Reading an antibody interface with IacB

The target is the IacB protein, or possibly one domain of it: MHRVLFCIGINQNFMNATAEEGKQVWQAFSQMMQGIDELPGVTILGIMDDDRIMVGPSATAPWTAYIMADVPDYEAVVTACNFFRTIPVGDGTYKLWKYARVEARIGRELVVPE

The starting design is an antibody Fv with a heavy chain (HC) and a light chain (LC): VH: EVQLVESGGGLVQPGGSLRLSCAASGYTFLLHDMNWVRQAPGKGLEWVGWIYPLLKIKTYAADFKRRFTFSLDTSKSTAYLQMNSLRAEDTAVYYCAKDSYSADLTSLYFDVWGQGTLVTVSS VL: DIQLTQSPSSLSASVGDRVTITCSASQDLDKFLNWYQQKPGKAPKVLIYFASNLQSGVPSRFSGSGSGTDFTLTISSLQPEDFATYYCQQDYFATLTFGQGTKVEIK

In silico complex, binder last:
């Protein structure tokens, strides 16, 4: 079992989307979330949108949303990331990857020594 | 190891219907999309569409949306292609093909293909 | 729909020749282009993915290059088993397409 942080960054194609295209992107994103939840042995621990404000010394990265999960194996992690390569948006001109990127941080539960 | 086996091809009259099967083994059926590709005699490859078993998402090439339907039996790791209102131009070898995911999120490509099943539409 | 045009449609070559096949796309594909080889009576087999990545088990005499709209498959020294039809295929868009194919025949 791995502790995984899926890091998601929206890009200019999403920022420039019309209201209708934006709805279609959110529908595809919802399908991606359903896909992660339906992967055998996966437990989603938390979902974060970082749309508030940053406090502290900034170390910027292109990420705007995060999914923390426990995932049973690497195949499941690769499959989850590949949802961005496969899920069509709207009538299917583009796939989800056209509007957002994903990376996975694969690790384990942090154990703080006493 | 990974195998795809098409079946259900044969001779059918114009206007008829036929259901093709693609039986999959050796990999996790639920996690990979299943593609259908056809090839008319002496012609090139033509993508028909795909179905993703986990999410049951279907995408058809424009020419096939109205006459062809994908379905699944996940308990048998089998995908189906239902073809209706068949025409002579639908005469082709029909392949199923499995995609391959890359860890670096590059191209999706068809890493395993079945042997193909011939559909002949003639009077 | 996106169109992929291969050039040439067919060619004749001798063992040992350098062979170059091109694929031109009607729209920018970035590097999302794959190459397949198909021998008569057989299913296609992937050679190259993401424009230039060699599939495991494919001989190093095969190489791919290009991005955007123009892509090339090169066979550096043609072997007897390389006489086949070659197809490009894009996976940039949600609907996939193949080029019309390039038949490589023995001279």
């Amino acid at each position: 079992m791995h502790r995984v942080l899926f890091c998601i960054g929206i890009n200019q194609n999403f920022m420039n989307a019309t209201a209708e295209e934006g709805k279609q992107v959110w529908q595809a994103f919802s399908q991606m979330m359903q896909g992660i939840d339906e992967l055998p042995g996966v437990t989603i621990l938390g979902i974060m949108d970082d749309d508030r404000i940053m406090v502290g010394p900034s170390a910027t990265a292109p990420w705007t949303a995060y999914i923390m999960a426990d995932v049973p194996d690497y195949e499941a992690v690769v499959t989850a990331c590949n949802f961005f390569r496969t899920i069509p948006v709207g009538d299917g001109t583009y796939k989800l990857w056209k509007y957002a990127r994903v990376e996975a941080r694969i690790g384990r539960e942090l154990v703080v020594p006493e | 190891e990974v195998q795809l086996v098409e079946s259900g091809g044969g001779l059918v009259q114009p206007g008829g219907s036929l259901r093709l099967s693609c039986a999959a083994s050796g990999y996790t059926f639920l996690l990979h999309d299943m593609n259908w590709v056809r090839q008319a005699p002496g012609k090139g490859l033509e993508w028909v569409g795909w179905i993703y078993p986990l999410l049951k998402i279907k995408t058809y090439a424009a020419d096939f949306k109205r006459r062809f339907t994908f379905s699944l039996d996940t308990s048998k790791s089998t995908a189906y292609l239902q073809m209706n209102s068949l025409r002579a131009e639908d005469t082709a070898v029909y392949y199923c093909a499995k995609d391959s995911y890359s860890a670096d999120l590059t191209s999706l490509y068809f890493d395993v293909w079945g042997q193909g099943t011939l559909v002949t539409v003639s009077s | 729909d996106i169109q992929l045009t291969q050039s040439p449609s067919s060619l004749s070559a001798s063992v040992g020749d350098r062979v170059t096949i091109t694929c031109s796309a009607s729209q920018d594909l970035d590097k999302f282009l794959n190459w397949y080889q198909q021998k008569p009576g057989k299913a296609p087999k992937v050679l190259i993915y993401f424009a230039s990545n060699l599939q495991s088990g494919v001989p190093s005499r095969f190489s791919g290059s290009g991005s955007g709209t123009d892509f090339t498959l090169t066979i550096s020294s043609l072997q007897p088993e390389d006489f086949a039809t070659y197809y490009c295929q894009q996976d940039y868009f949600a609907t996939l397409t193949f080029g019309q194919g390039t038949k490589v025949e023995i001279k």

Numbering runs sequentially along each chain. Every structure and outcome here is a computational prediction, and none comes from an assay.

The HC sits on a largely helical surface. Its CDR-H2 lays hydrophobic side chains against target G35, F83, I87 and P88, while CDR-H3 follows target T79 through T86. The LC meets the neighboring stretch, target G92 through K98, and LC D91 forms a salt bridge with target R85. Each round edits the best design so far, the incumbent, and is compared with it.

1. HC Y101F/T106F, both in CDR-H3, scores below the incumbent. HC Y101 rests on target T79, N82 and T86, but without its hydroxyl the ring shifts to target E75 and V78. HC 106 loses its backbone hydrogen bond to target R85, and HC S102 and L105 let go of target N82. The loop seems to sit less well along the helix.

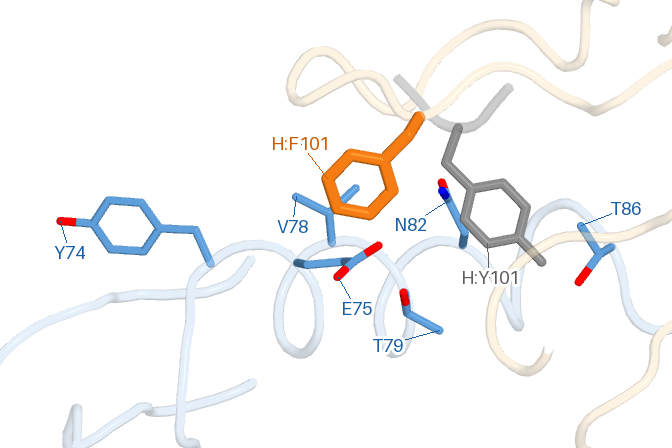
HC Y101F near target E75, V78, T79, N82 and T86, with the old side chain gray, the new one orange and target residues blue. Throughout, dashed lines are the polar contacts of just the one model drawn; only those that persist from model to model count as bonds in the text.

2. LC D91E/T95A, in CDR-L3, is expected to hurt badly. Glutamate keeps the charge and the backbone hydrogen bond to target K95, yet loses the salt bridge to target R85, perhaps because it is one carbon too long. LC 95 only grazes target G92 before and after, making LC D91E the likelier cause.

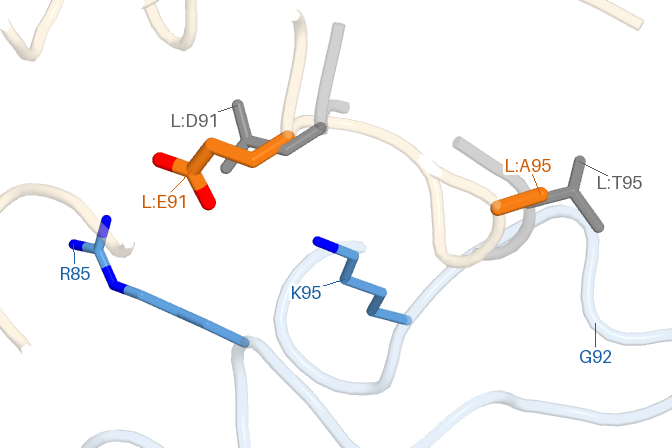
LC D91E/T95A with target R85, G92 and K95.

3. HC L108R with LC D91I is predicted to be strongly deleterious. No reliable pose emerges, so there are no new contacts to read. The original CDR-H3 leucine lies against target R85 and T86. Putting a positive charge there while removing the acidic partner of target R85 plausibly creates repulsion.

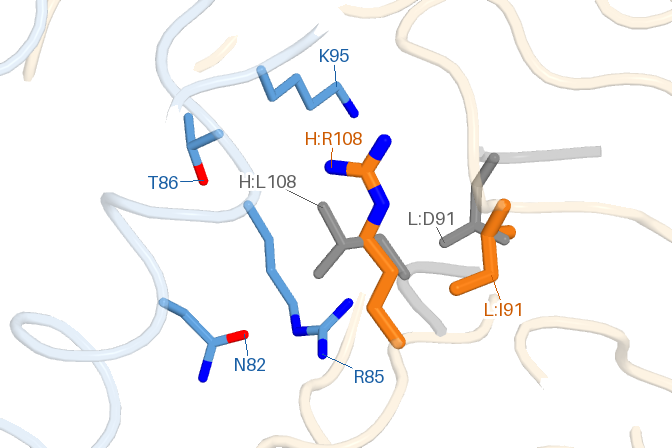
HC L108R and LC D91I with target N82, R85, T86 and K95.

4. HC L31A with LC F32L, in CDR-H1 and CDR-L1, scores level with the incumbent. Alanine hardly reaches target T79, which the leucine covered. LC L32 keeps target W97 but gives up R85, and LC D91 gains a salt bridge to target K95. Neither original side chain appears essential.

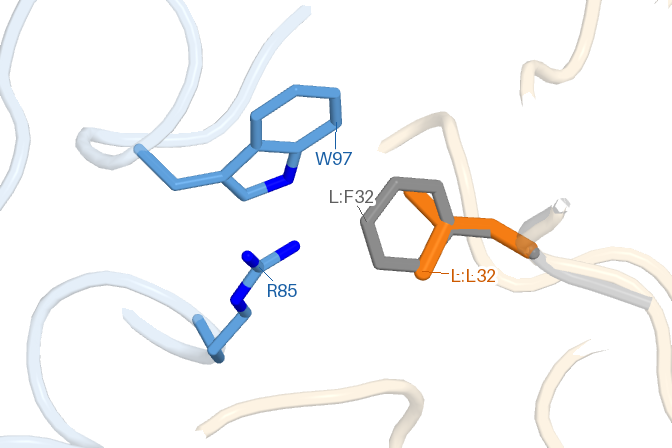
LC F32L beside target R85 and W97.

5. LC F32N/A94R scores far below the incumbent. The complex cannot be placed with confidence. Asparagine is a polar replacement for a ring lying on target W97, and arginine may crowd the spot where LC A94, in CDR-L3, touches target G92 and shares a backbone hydrogen bond with T93. Either could be responsible.

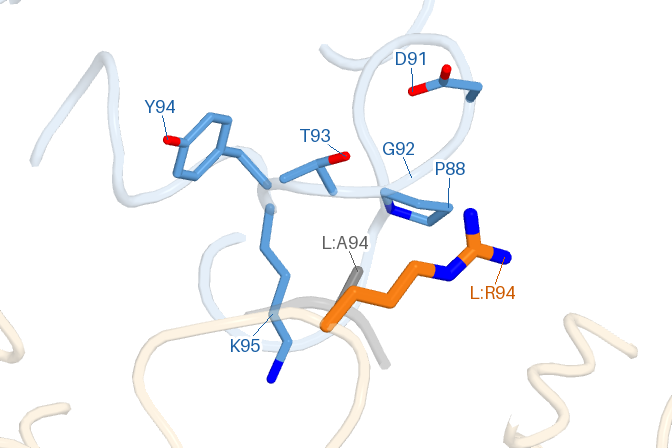
LC A94R among target P88, G92, T93, Y94 and K95.

6. HC L31N/Y101S is predicted to be neutral. Asparagine still meets target T79, while serine gives up the tyrosine's packing and just brushes target V78 and N82. HC T28 gains a hydrogen bond to target E75, which may compensate. A ring at HC 101 looks dispensable.

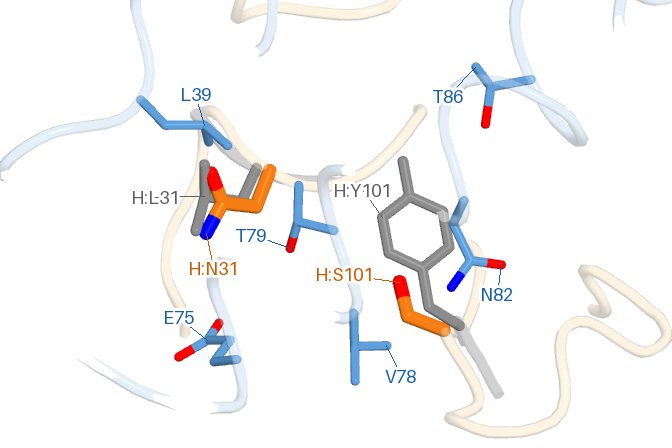
HC L31N/Y101S with target E75, V78, T79, N82 and T86.

7. HC L54H with LC D91S is expected to hurt severely. The model finds no trustworthy arrangement. Histidine brings polarity to a CDR-H2 position that covered target G35, E38 and F83, and serine cannot form a salt bridge with target R85. Every design altering LC D91 so far falls sharply, so the histidine need not be at fault.

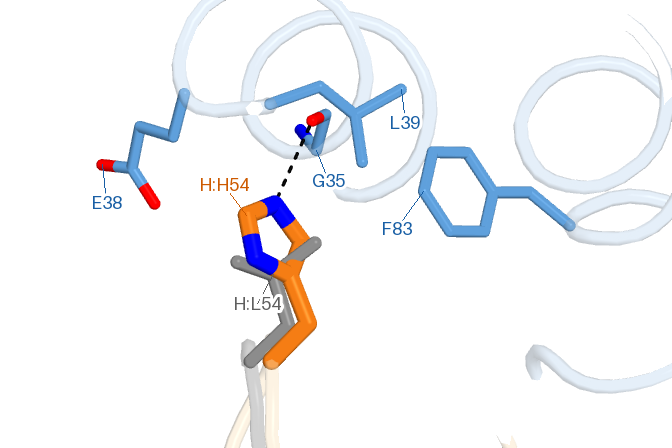
HC L54H beside target G35, E38, L39 and F83.

8. HC T106W/L108E scores far below the incumbent. Tryptophan reaches target W97 and glutamate pairs with target K95, but these replace the backbone hydrogen bond to target R85 and the packing on R85 and T86. CDR-H2 also loses target Q31, G35 and E38 contacts. Attractive new interactions apparently cannot repay a disturbed fit.

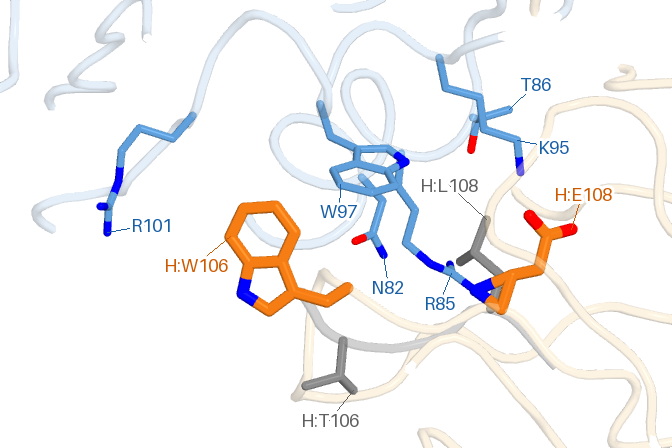
HC T106W/L108E with target R85, T86, K95 and W97.

9. HC Y101Q with LC F32V is predicted to be beneficial. Glutamine hydrogen-bonds to target T79 and keeps the contact with N82, so a flexible amide may suit this polar patch. Valine stays on target W97 while releasing R85, and HC L30 now reaches target P40. The credit cannot be divided, and both edits enter the new incumbent.

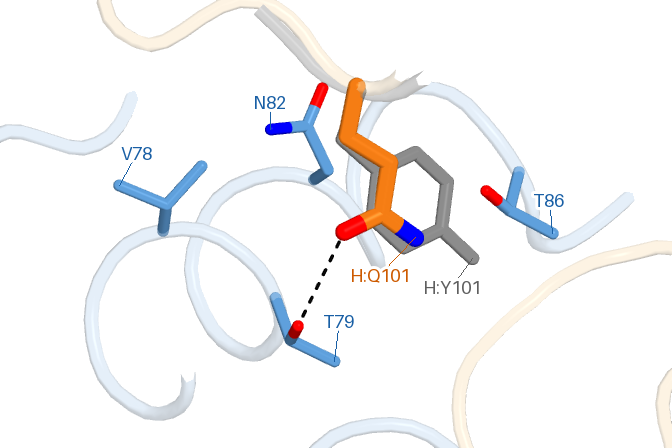
HC Y101Q beside target V78, T79, N82 and T86.

10. HC L31Y with LC L96Y scores above the incumbent. Where leucine touched only target T79, HC Y31 also spans L39, P40 and E75. LC 96, in CDR-L3, goes from no stable contact to a hydrogen bond with target K95. HC T28 bonds to target E75, though HC Q101 loses its bond to T79. Both tyrosines seem to extend the interface, and both are carried forward.

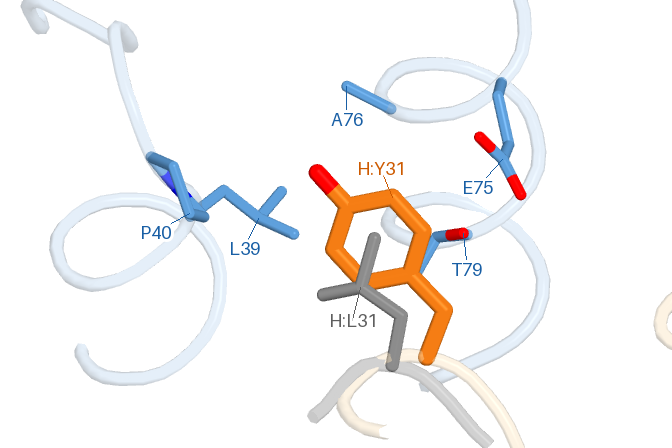
HC L31Y with target L39, P40, E75, A76 and T79.

11. HC Q101F/T106F is expected to hurt. HC F101 adds target V78, and HC 106 keeps its backbone bond to target R85. However, HC S102 and L105 lose their hold on target N82, as in round 1, and HC L105 loses a backbone bond to target R85. A restored salt bridge from LC D91 to target R85 does not rescue the design.

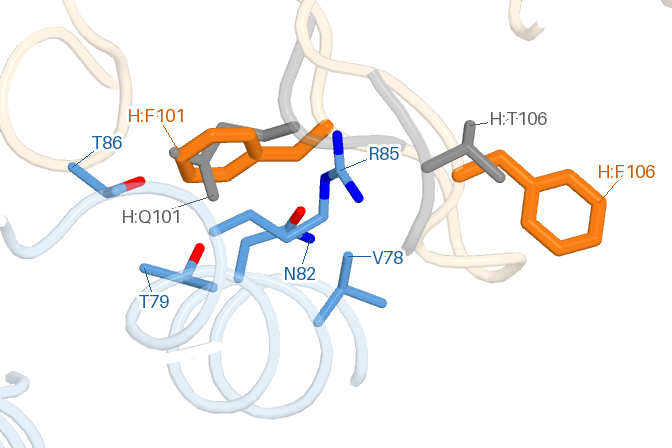
HC Q101F/T106F with target V78, T79, N82, R85 and T86.

12. HC Q101Y/S102Y is predicted to be deleterious. HC Y101 leaves target N82 for E75, V78 and T79, hydrogen-bonding to E75. At HC 102, the serine's backbone bond to target N82 gives way to glancing contact. Two adjacent rings may be too bulky to keep CDR-H3 seated.

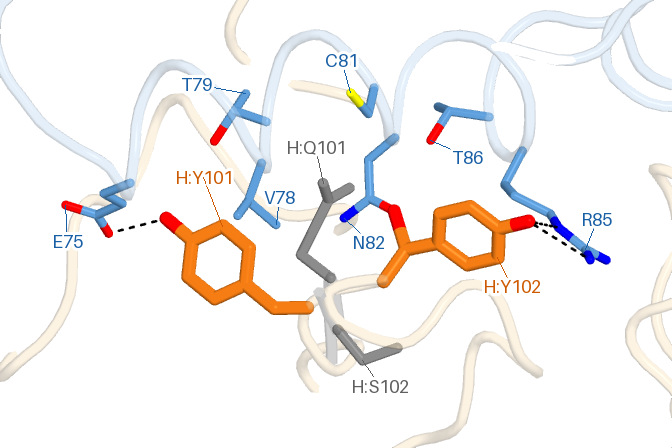
HC Q101Y/S102Y with target E75, V78, T79 and N82.

13. HC L55A with LC Y92F scores below the incumbent. Alanine in CDR-H2 no longer reaches target G35 or I87. Phenylalanine in CDR-L3 preserves the packing on target Y94, W97 and K98 but lacks the hydroxyl to bond with K98. Each edit removes an interaction, and either loss could matter.

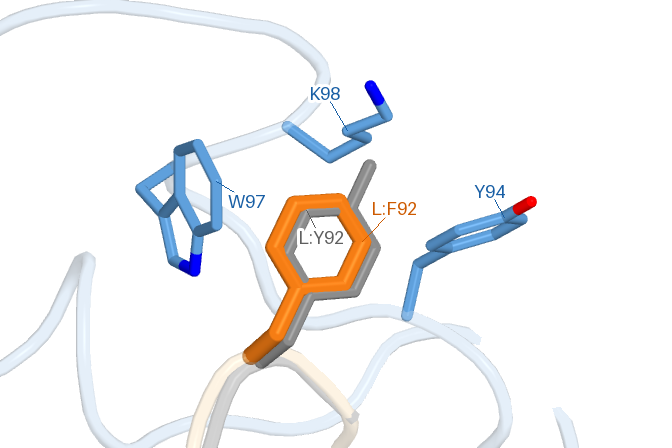
LC Y92F beside target Y94, W97 and K98.

14. HC T106F/L108N is predicted to be neutral. HC 106 retains its backbone bond to target R85, asparagine trades the leucine's packing for a hydrogen bond to the R85 backbone, and HC Q101 bonds to target T86. Tolerance of HC F106 here points toward HC F101 as the problem in rounds 1 and 11, unless the asparagine is compensating.

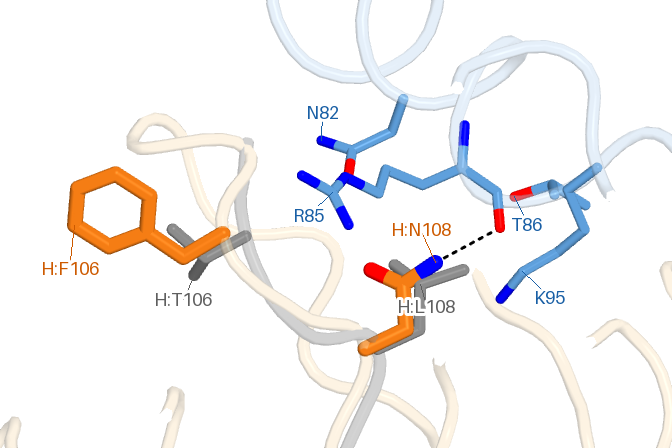
HC T106F/L108N with target N82, R85, T86 and K95.

15. HC L55M/T106Q is expected neither to help nor to hurt. Methionine keeps target G35 and I87 and adds Q31 and F83, without any net gain. Glutamine preserves the bond to target R85, which uses the binder's backbone and so can survive a change of side chain.

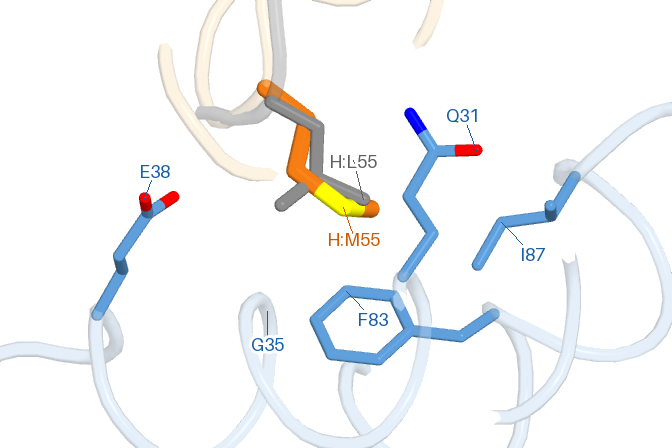
HC L55M with target Q31, G35, E38, F83 and I87.

The best design is the incumbent from round 10, carrying HC L31Y/Y101Q and LC F32V/L96Y: VH: EVQLVESGGGLVQPGGSLRLSCAASGYTFLYHDMNWVRQAPGKGLEWVGWIYPLLKIKTYAADFKRRFTFSLDTSKSTAYLQMNSLRAEDTAVYYCAKDSQSADLTSLYFDVWGQGTLVTVSS VL: DIQLTQSPSSLSASVGDRVTITCSASQDLDKVLNWYQQKPGKAPKVLIYFASNLQSGVPSRFSGSGSGTDFTLTISSLQPEDFATYYCQQDYFATYTFGQGTKVEIK

It scores far above the start, and its interface is predicted with confidence.

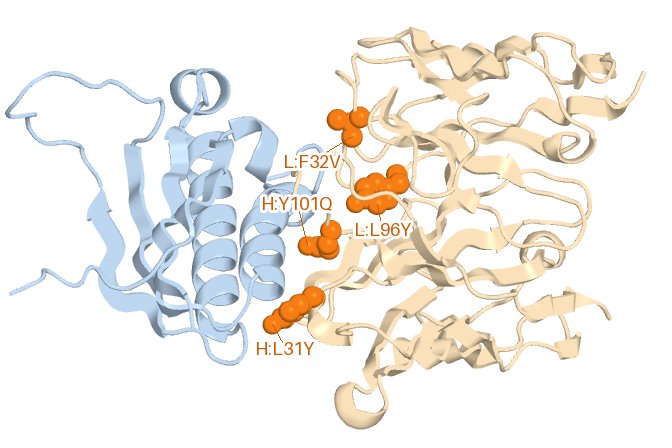
The whole final complex, with the target pale blue, the binder pale orange and side chains that differ from the start as orange spheres.

Because edits came in pairs, what this target wants is inferred. The predictions favor hydrophobic cover from HC W50, Y52, L54, L55 and I57 over target G35, L39 and F83 through P88, with leucine or methionine at HC 55. They also favor CDR-H3 seated so that the backbones of HC 102, 105 and 106 bond to target N82 and R85. That goes with glutamine at HC 101, serine at HC 102 and an uncharged side chain at HC 108.

Tyrosines are favored at HC 31, across target L39, P40, E75 and T79, and at LC 92 and 96, bonding to target K98 and K95. A modest hydrophobic residue at LC 32 suffices against target W97. LC D91 is best kept, since every design replacing it scores far lower, although its salt bridge is absent from the final model and cannot be the whole explanation.

The predictions argue against phenylalanine at HC 101, paired rings at HC 101 and 102, and charge at HC 108. They also discourage combining LC F32N with A94R, or HC L55A with LC Y92F, and new contacts bought at the expense of the hold on target N82 and R85.